# Supplementary Note: Substitutions in a Minibinder Against a Planctomycetia DUF1871 Domain-Containing Protein

The surface covered by this binder combines greasy side chains, exposed loop backbone and acidic groups, so it offers a partner both nonpolar packing and polar anchoring. It belongs to a DUF1871 domain-containing protein from Planctomycetia, and the sequence used may be one domain of that protein. The binder is a 93-residue minibinder. Structures and changes in binding alike were computed, not measured in a laboratory.

Target sequence: MADLYEVVREAVHTKWDPIGIGESALELGEYDSYVSGLCNLLRSNPSEVEVFGYLWIVETDSLGLMGNRQATEQFAKWLRELVST

Starting binder sequence: MLSEKELEKEIAIAEAQLEALDTLIEVFEEVAEEDSEEAKEALSEALKEASKGSKQPKTIYRFQKKSGNVELTLEFVKRYRERYEENFEELLQ

This is the structural model for those sequences.
Amino acid sequence: MADLYEVVREAVHTKWDPIGIGESALELGEYDSYVSGLCNLLRSNPSEVEVFGYLWIVETDSLGLMGNRQATEQFAKWLRELVST
Amino acid sequence: MLSEKELEKEIAIAEAQLEALDTLIEVFEEVAEEDSEEAKEALSEALKEASKGSKQPKTIYRFQKKSGNVELTLEFVKRYRERYEENFEELLQ
């Protein structure tokens, strides 16, 4: 049974992975602290811009990266489509 | 939307951060080569202190605590630096 948390957790580590850690990211749960908040946002029927905003803050504020706008926009779109009915 | 002066400041900050990451990589390489528990502990304490005031050391410290491995953390810092530089270069274009 794939619940939202587990699907999003895997996607954040394997599809997005903003640091580019690779296999170690999922095993160590590097991004786990952001997954619940992202899931709560996704359950609120968010706009794509709102999903991007959350991810951008994680990437630039929490992780200290410059940010990859195109990759993060693409992932936000994928997440939005994941939860659309 | 950045003024020319604001952009110059952002470039200087990014270049300083890349230099700091280069220095950190050198330190991790030395500690990995020495392979002593004293050196590893000193590195961990220095990184913990740096993490209190800076996002990049905080991110690296979190990974080191999870991995418990100087060589894995060195590889992580190298990938972190590479990604930071790639995004910085894209900003300049």

The target site comprises the loop from Pro18 to Ile21, helical residues including Leu28 and Glu30, and the stretch from Glu59 through Leu63 into the loop at Gly64 to Asn68. In the starting model, two binder helices covered it. On helix 3, Lys55 formed a salt bridge with target Asp61, Thr59 met Leu63, Phe63 packed against Leu28 and Glu30, and Lys66 paired with Glu30. On helix 4, Phe76, Arg79, Tyr80 and Arg83 faced the Pro18 to Ile21 loop, with Tyr80 also reaching Leu63 to Leu65, while Tyr84, Asn87 and Phe88 lay around Met66.

Each step below was compared with the parent, meaning the best design up to that point.

## 1. Tyr80 to Asn

Under the Tyr80 to Asn variant, interaction with the target was predicted to be strongly disfavoured, and the parent was retained. Tyr80, on binder helix 4, had packed on target Ile19 and Leu65 and hydrogen-bonded to the backbone of Leu63 and Gly64. The variant yielded no reliable complex, so its own contacts could not be read. Asparagine is smaller and lacks an aromatic ring, which probably left the greasy part of this site poorly filled.

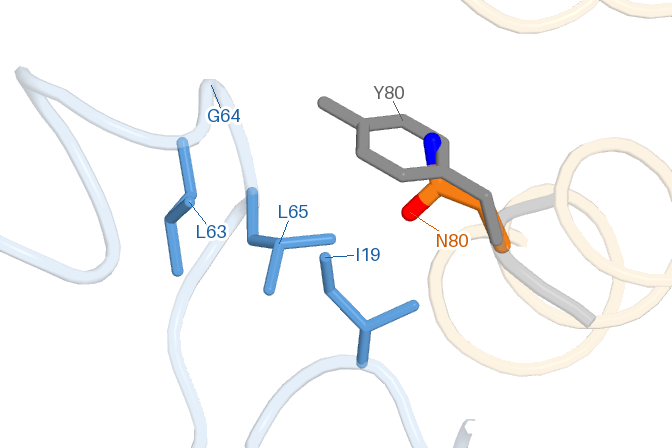
Tyr80 to Asn laid onto the earlier design's pose, with the old side chain in gray, the new one in orange and target residues Ile19, Leu63, Gly64 and Leu65 in blue. Dashes in these pictures mark polar contacts in a single prediction; a bond that most other predictions lack is treated as absent in the text.

## 2. Phe63 to Ile

For the Phe63 to Ile variant, predicted affinity for the target fell far below that of the parent, which stayed in place. Phe63, on helix 3, had packed on target Leu28 and Glu30. No trustworthy placement emerged for the isoleucine. It is also hydrophobic, but smaller and not aromatic, so greasiness alone was apparently not enough here.

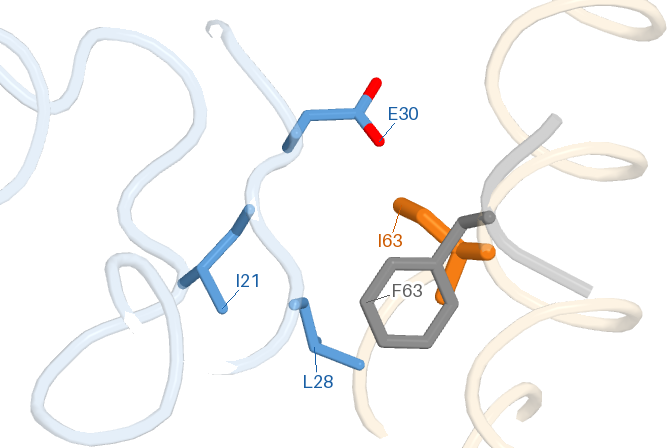
Close-up of Phe63 to Ile beside target residues Ile21, Leu28 and Glu30.

## 3. Tyr80 to His and Tyr84 to Val

The Tyr80 to His and Tyr84 to Val variant's predicted binding to the target greatly underperformed the parent's, and neither substitution was kept. Both positions lie on helix 4. Tyr80 had served Ile19, Leu65 and the backbone of Leu63 and Gly64; Tyr84 had packed on Leu65 and Met66. The model gave no dependable complex. Both replacements are smaller than tyrosine, which may have cost packing, but the pair does not show which change did the harm.

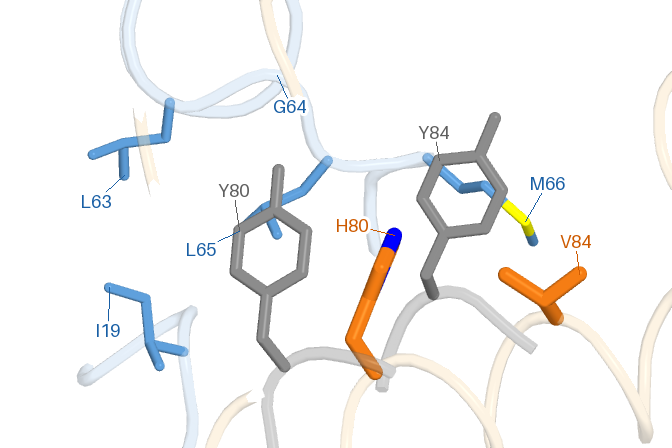
Close-up of Tyr80 to His and Tyr84 to Val, with target residues Ile19, Leu63, Gly64, Leu65 and Met66.

## 4. Phe88 to Gln

With Phe88 to Gln in place, the target was predicted to be engaged worse than by the parent, a plain loss rather than a large one. The substitution was dropped. Phe88, late in helix 4, had packed on target Met66, and Gln88 still did. Elsewhere, Arg79 lost its hydrogen bond to the backbone of Ile21. A polar side chain is probably a poorer partner for methionine than a phenyl ring, even where contact persists.

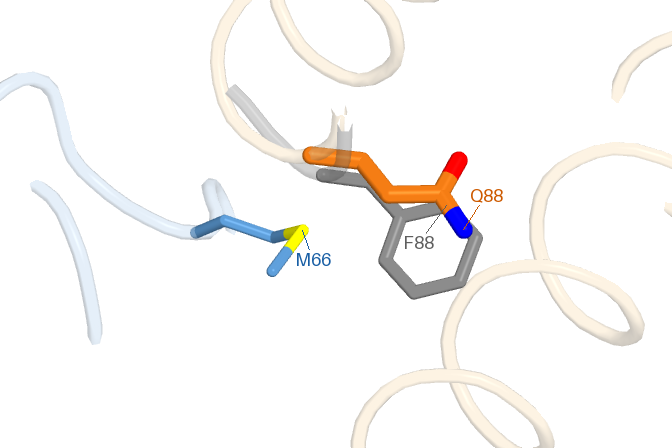
Close-up of Phe88 to Gln against target Met66.

## 5. Tyr80 to Pro

Under the Tyr80 to Pro variant, interaction with the target was predicted to be strongly disfavoured, so the parent carried on unchanged. The tyrosine's packing on Ile19 and Leu65 and its hydrogen bonds to the backbone of Leu63 and Gly64 were again at stake, and again no reliable complex was obtained. Proline offers neither an aromatic ring nor a hydroxyl, and it commonly disrupts helices, so both the contacts and helix 4 itself may have suffered.

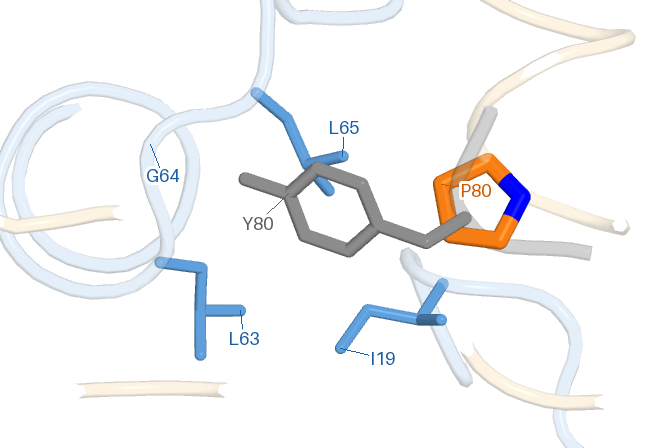
Tyr80 to Pro laid onto the earlier design's pose, near target residues Ile19, Leu63, Gly64 and Leu65.

## 6. Arg83 to His

For the Arg83 to His variant, predicted affinity for the target dropped far below the parent's, and arginine was retained. Arg83, on helix 4, had hydrogen-bonded to the backbone of target Pro18. The histidine variant gave no pose firm enough to interpret. Histidine is shorter and usually carries less positive charge, so it may not have replaced arginine's reach to this loop.

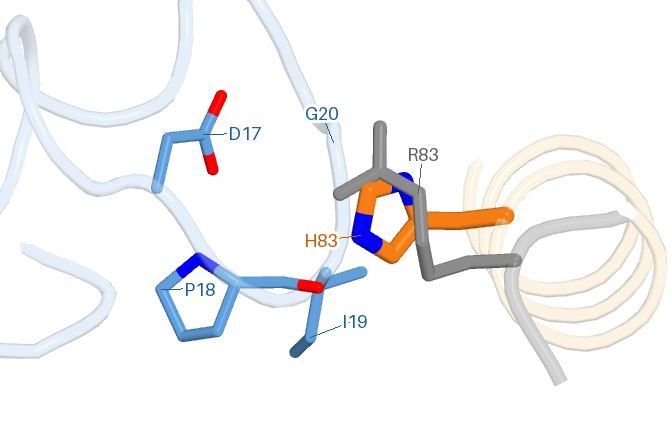
Close-up of Arg83 to His near target residues Asp17, Pro18, Ile19 and Gly20.

## 7. Lys66 to Tyr and Ser67 to Phe

The Lys66 to Tyr and Ser67 to Phe variant's predicted binding to the target fell far short of the parent's, and both substitutions were discarded. These neighbours sit near the end of helix 3. Lys66 had made a salt bridge with target Glu30 and hydrogen bonds to the backbone of Gly29 and Glu30; Ser67 had only grazed Leu28. The variant's complex was too uncertain to read. Tyrosine cannot supply lysine's positive charge opposite Glu30, a likely cost, though the added bulk at Ser67 cannot be excluded as a cause.

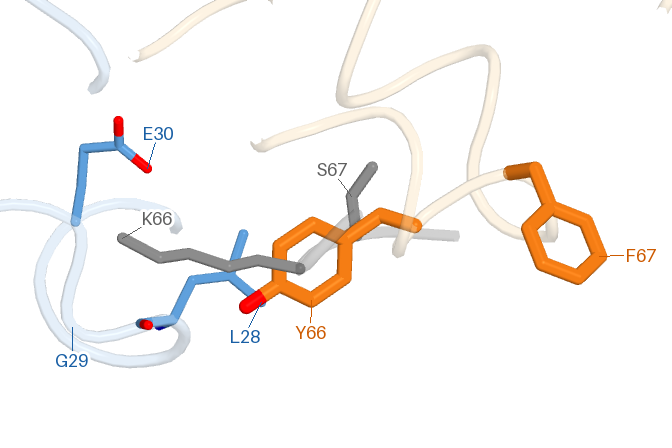
Lys66 to Tyr and Ser67 to Phe laid onto the earlier design's pose, with target residues Leu28, Gly29 and Glu30.

## 8. Phe76 to Leu

With Phe76 to Leu in place, the target was predicted to be engaged much worse than by the parent, which therefore stood. Phe76, in helix 4, had packed on target Ile19 and Ile21, and Leu76 touched the same two residues. The only recorded loss was elsewhere: Lys66 gave up its hydrogen bond to the backbone of Glu30. These contacts do not fully explain so large a drop.

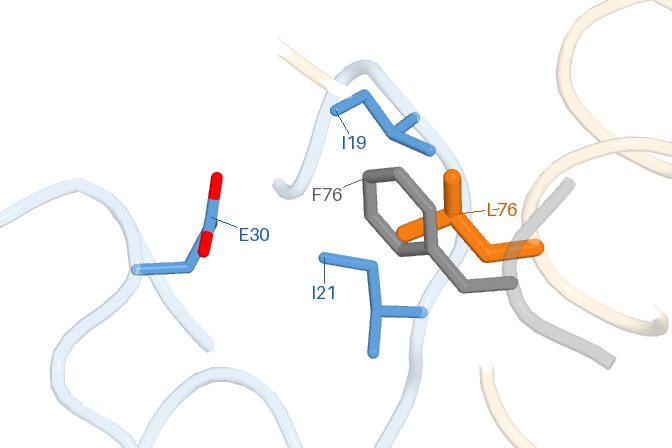
Close-up of Phe76 to Leu, with target residues Ile19, Ile21 and Glu30.

## 9. Ser67 to Val and Tyr84 to Trp

Under the Ser67 to Val and Tyr84 to Trp variant, interaction with the target was predicted to be strongly disfavoured, and neither change was carried forward. Ser67 had merely brushed target Leu28, whereas Tyr84 had packed on Leu65 and Met66. With no confident complex, the new contacts are unknown. Tryptophan's greater bulk may have been hard to place beside Leu65 and Met66, but the two effects cannot be separated.

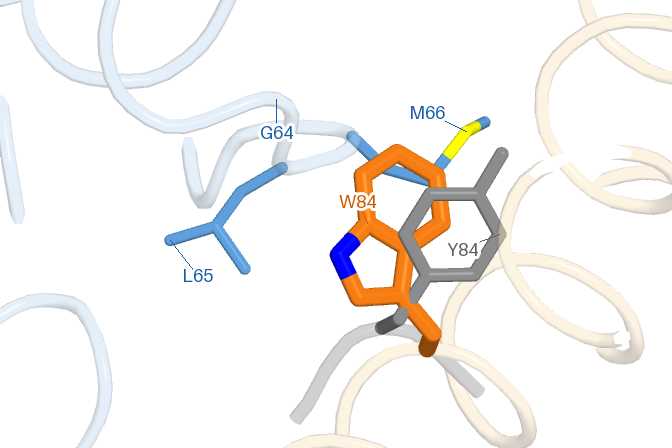
Tyr84 to Trp laid onto the earlier design's pose, near target residues Gly64, Leu65 and Met66.

## 10. Leu91 to Phe

For the Leu91 to Phe variant, predicted affinity for the target rose relative to the parent, and the variant became the new parent. Leu91, near the end of helix 4, had hardly met target Met66; Phe91 packed on it properly. Phe63 lost its contact with Glu30, yet the balance was favourable. The larger aromatic side chain probably gave Met66 more nonpolar cover.

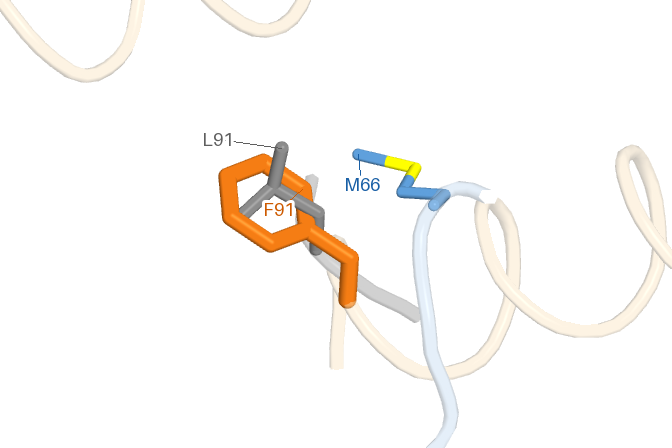
Close-up of Leu91 to Phe against target Met66.

## 11. Lys66 to Arg and Phe76 to Met

The Lys66 to Arg and Phe76 to Met variant's predicted binding to the target outperformed the parent's, and both substitutions were carried forward. Arg66 kept the salt bridge with target Glu30, moved its backbone hydrogen bond from Glu30 to Gly29, and packed on both. Met76 still packed on Ile19 and Ile21. Phe63 gained contact with Ile21 and Glu30, and Ser67 with Leu28. Arginine's larger, still positive side chain may have helped around Glu30, but the share owed to each substitution is unresolved.

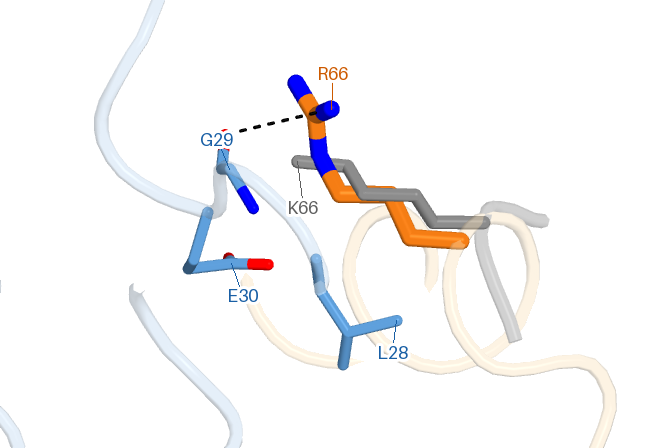
Close-up of Lys66 to Arg, with target residues Leu28, Gly29 and Glu30.

## 12. Thr59 to Val

With Thr59 to Val in place, the target was predicted to be engaged about as well as by the parent, and threonine was kept. Thr59, on helix 3, had packed on target Leu63 and hydrogen-bonded to its backbone. Val59 retained the packing but, lacking a hydroxyl, lost the hydrogen bond. Contacts from Arg66 to Glu30, Ser67 to Leu28 and Tyr80 to the Gly64 backbone also disappeared. Valine's nonpolar fit against Leu63 may have offset some of this.

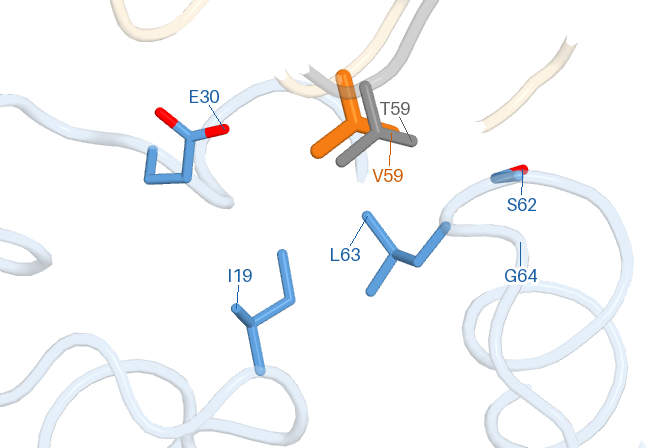
Close-up of Thr59 to Val, with target residues including Glu30, Ser62, Leu63 and Gly64.

## 13. Asn87 to Gln

Under the Asn87 to Gln variant, interaction with the target was predicted to be favoured, and the variant became the parent. Asn87, on helix 4, had packed on target Met66, Gly67 and Asn68 and hydrogen-bonded to the Gly67 backbone. Gln87 gave up Asn68 but hydrogen-bonded to the backbone of both Met66 and Gly67. Binder Gln56 newly met Gly64, and Tyr80 added packing on Leu63, while Ala14 lost Met66. Glutamine's extra length, with the same amide group, probably suited this loop.

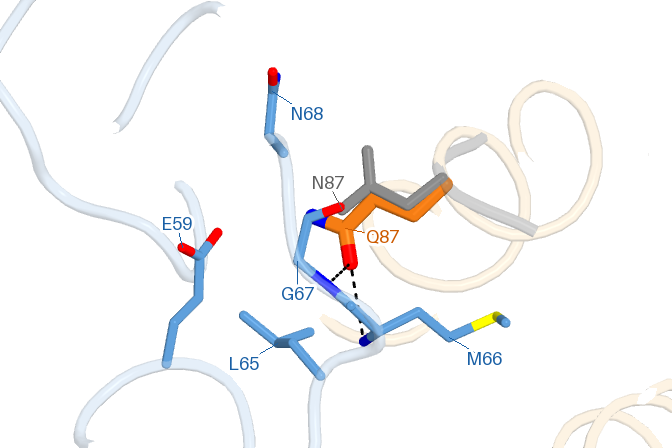
Close-up of Asn87 to Gln near target residues Leu65, Met66, Gly67 and Asn68.

## 14. Tyr80 to Lys

For the Tyr80 to Lys variant, predicted affinity for the target fell far below the parent's, and tyrosine remained. Lys80 kept a hydrogen bond to the backbone of target Leu63 and packed on Gly64 and Leu65, but lost Ile19, the packing on Leu63 and the hydrogen bond to Gly64. Thr59 also lost its hydrogen bonds to the backbone of Ser62 and Leu63, outweighing a new one from Lys55 to Thr60. A charged, non-aromatic chain was probably a poor substitute among these greasy residues.

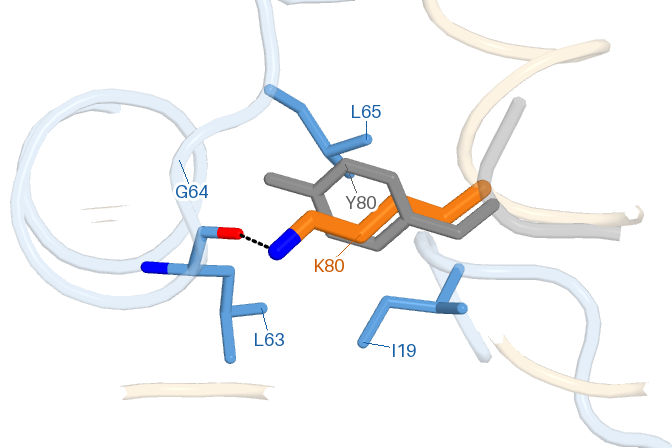
Close-up of Tyr80 to Lys, with target residues Ile19, Leu63, Gly64 and Leu65.

## 15. Tyr80 to Met

The Tyr80 to Met variant's predicted binding to the target greatly underperformed the parent's, leaving the parent as it was. Met80 packed only on target Ile19, losing Leu63, Leu65 and both backbone hydrogen bonds; Arg66 also lost contact with Gly29. Methionine is hydrophobic but has neither ring nor hydroxyl, which likely explains much of the loss.

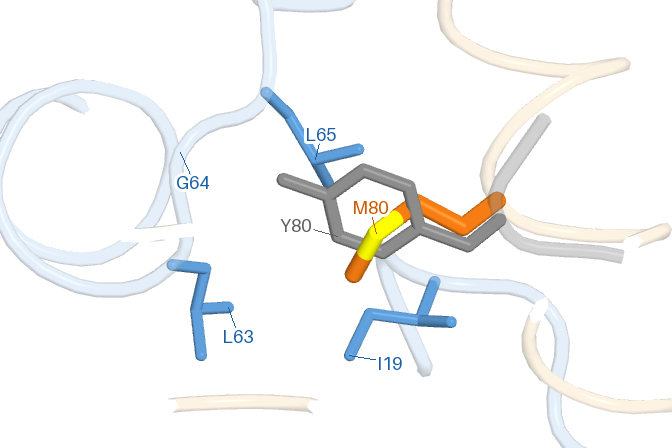
Close-up of Tyr80 to Met, with target residues Ile19, Leu63, Gly64 and Leu65.

## 16. Arg79 to Val

With Arg79 to Val in place, the target was predicted to be engaged about as well as by the parent, and arginine was left in place. Arg79, on helix 4, had packed on target Gly20 and hydrogen-bonded to its backbone. Val79 kept only the packing, and Tyr80 lost its contact with Leu63. The lost polar contact was apparently of little consequence in this setting.

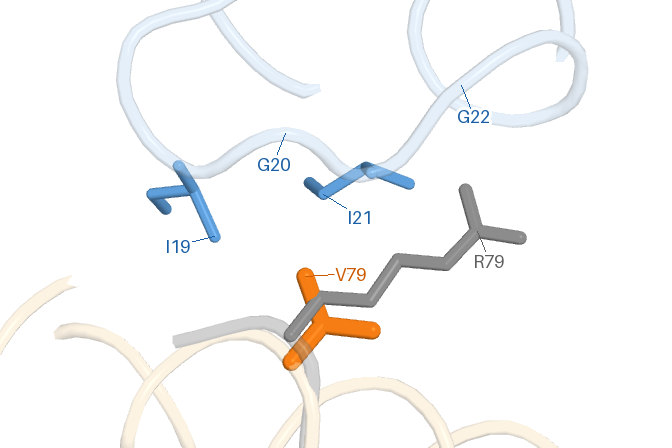
Close-up of Arg79 to Val, with target residues Ile19, Gly20, Ile21 and Gly22.

## 17. Phe63 to Trp

Under the Phe63 to Trp variant, interaction with the target was predicted to be strongly disfavoured, so phenylalanine stayed. Phe63 had packed on target Ile21, Leu28 and Glu30. Trp63 gained Ile19 and a hydrogen bond to Glu30 but lost Leu28, which Met76 contacted instead. Gln56 lost its contacts with Gly64, and Thr59 its hydrogen bond to Leu63. Tryptophan's extra bulk probably disturbed the neighbouring fit.

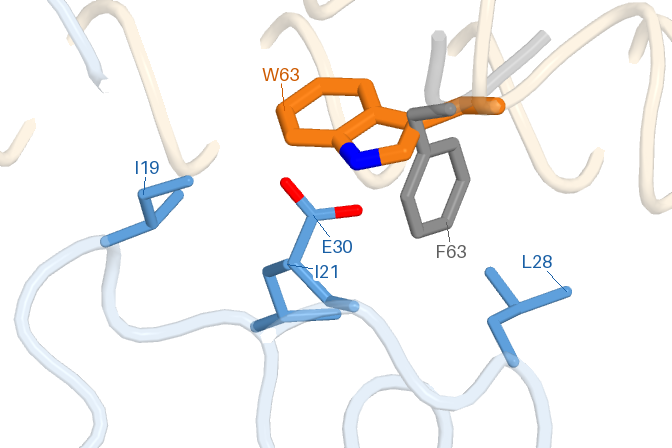
Close-up of Phe63 to Trp, with target residues Ile19, Ile21, Leu28 and Glu30.

## 18. Gln56 to Trp and Gln87 to Leu

For the Gln56 to Trp and Gln87 to Leu variant, predicted affinity for the target fell far below the parent's, and both glutamines were retained. Gln56, on helix 3, had packed on and hydrogen-bonded to Gly64; Trp56 only skimmed Leu63. Leu87 still packed on Met66 and Gly67, and reached Asn68, but its nonpolar side chain could not keep the backbone hydrogen bonds. Thr59 also lost Leu63. Loss of polar contacts at both sites is a plausible cause, with the shares unknown.

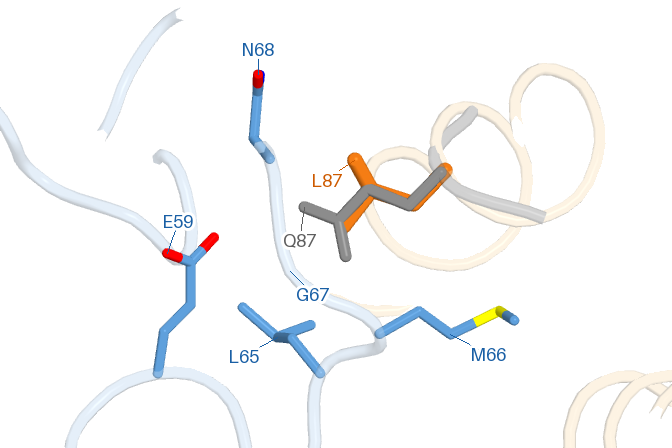
Close-up of Gln87 to Leu, with target residues including Leu65, Met66, Gly67 and Asn68.

## 19. Arg66 to Gln and Leu72 to Phe

The Arg66 to Gln and Leu72 to Phe variant's predicted binding to the target greatly underperformed the parent's, and neither substitution was adopted. Arg66 had bridged to Glu30, hydrogen-bonded to the Leu28 backbone and packed on Leu28, Gly29 and Glu30; Gln66 kept only the Leu28 packing. Position 72 made marginal contact before and after. Binder Arg62 picked up a salt bridge with Glu30, but Thr59 and Ser67 lost contacts. Glutamine's lack of charge probably mattered, though Phe72 may have contributed.

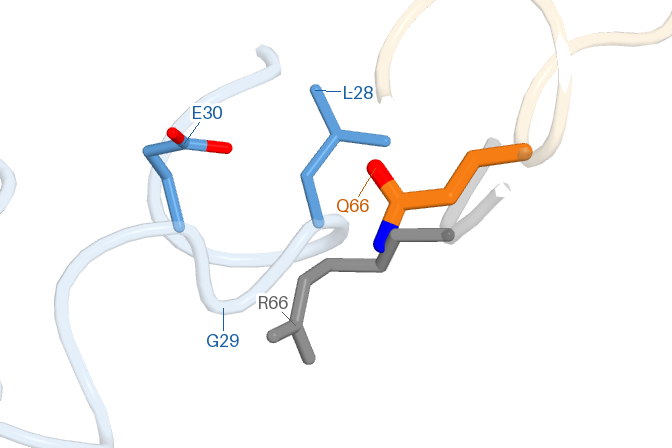
Close-up of Arg66 to Gln, with target residues Leu28, Gly29 and Glu30.

## The final design

The best design overall was the parent established at step 13. It carried Leu91 to Phe, Lys66 to Arg, Phe76 to Met and Asn87 to Gln, and was predicted to bind far better than the starting design.

Final binder sequence: MLSEKELEKEIAIAEAQLEALDTLIEVFEEVAEEDSEEAKEALSEALKEASKGSKQPKTIYRFQKRSGNVELTLEMVKRYRERYEEQFEEFLQ

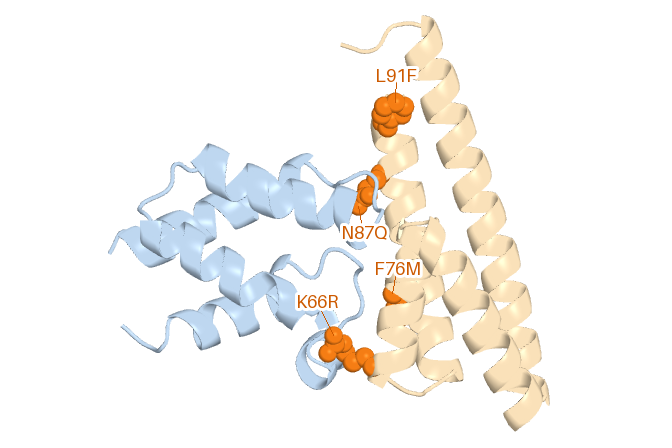
The whole final complex, with the target in pale blue, the binder in pale orange and the side chains that differ from the start as orange spheres.

## What this target wants from a binder

The predictions favor an aromatic residue with a hydroxyl at binder position 80, facing target Ile19 and Leu63 to Leu65. Asparagine, proline, lysine and methionine each fared far worse there alone, as did histidine in a pair. Position 63 favors phenylalanine beside Ile21, Leu28 and Glu30: isoleucine and tryptophan both failed badly in the model. Around Met66, aromatic side chains are favored at 88 and 91, and tyrosine was retained at 84, although its replacements were only tested in pairs.

Polar needs are more local. Position 66 appears to want a positive charge opposite Glu30, with arginine present in the better design, though every test there was paired. Position 87 favors glutamine, long enough to hydrogen-bond to the Met66 and Gly67 backbone. Arginine is favored over histidine at 83. Not every hydrogen bond counted equally, since valine was tolerated at both 59 and 79. At 76, leucine was poor, while methionine was accepted alongside Arg66, so its own merit is unsettled.

What the predictions advise against is shrinking or recharging the aromatic core, adding bulk at position 63, and removing the positive charge facing Glu30.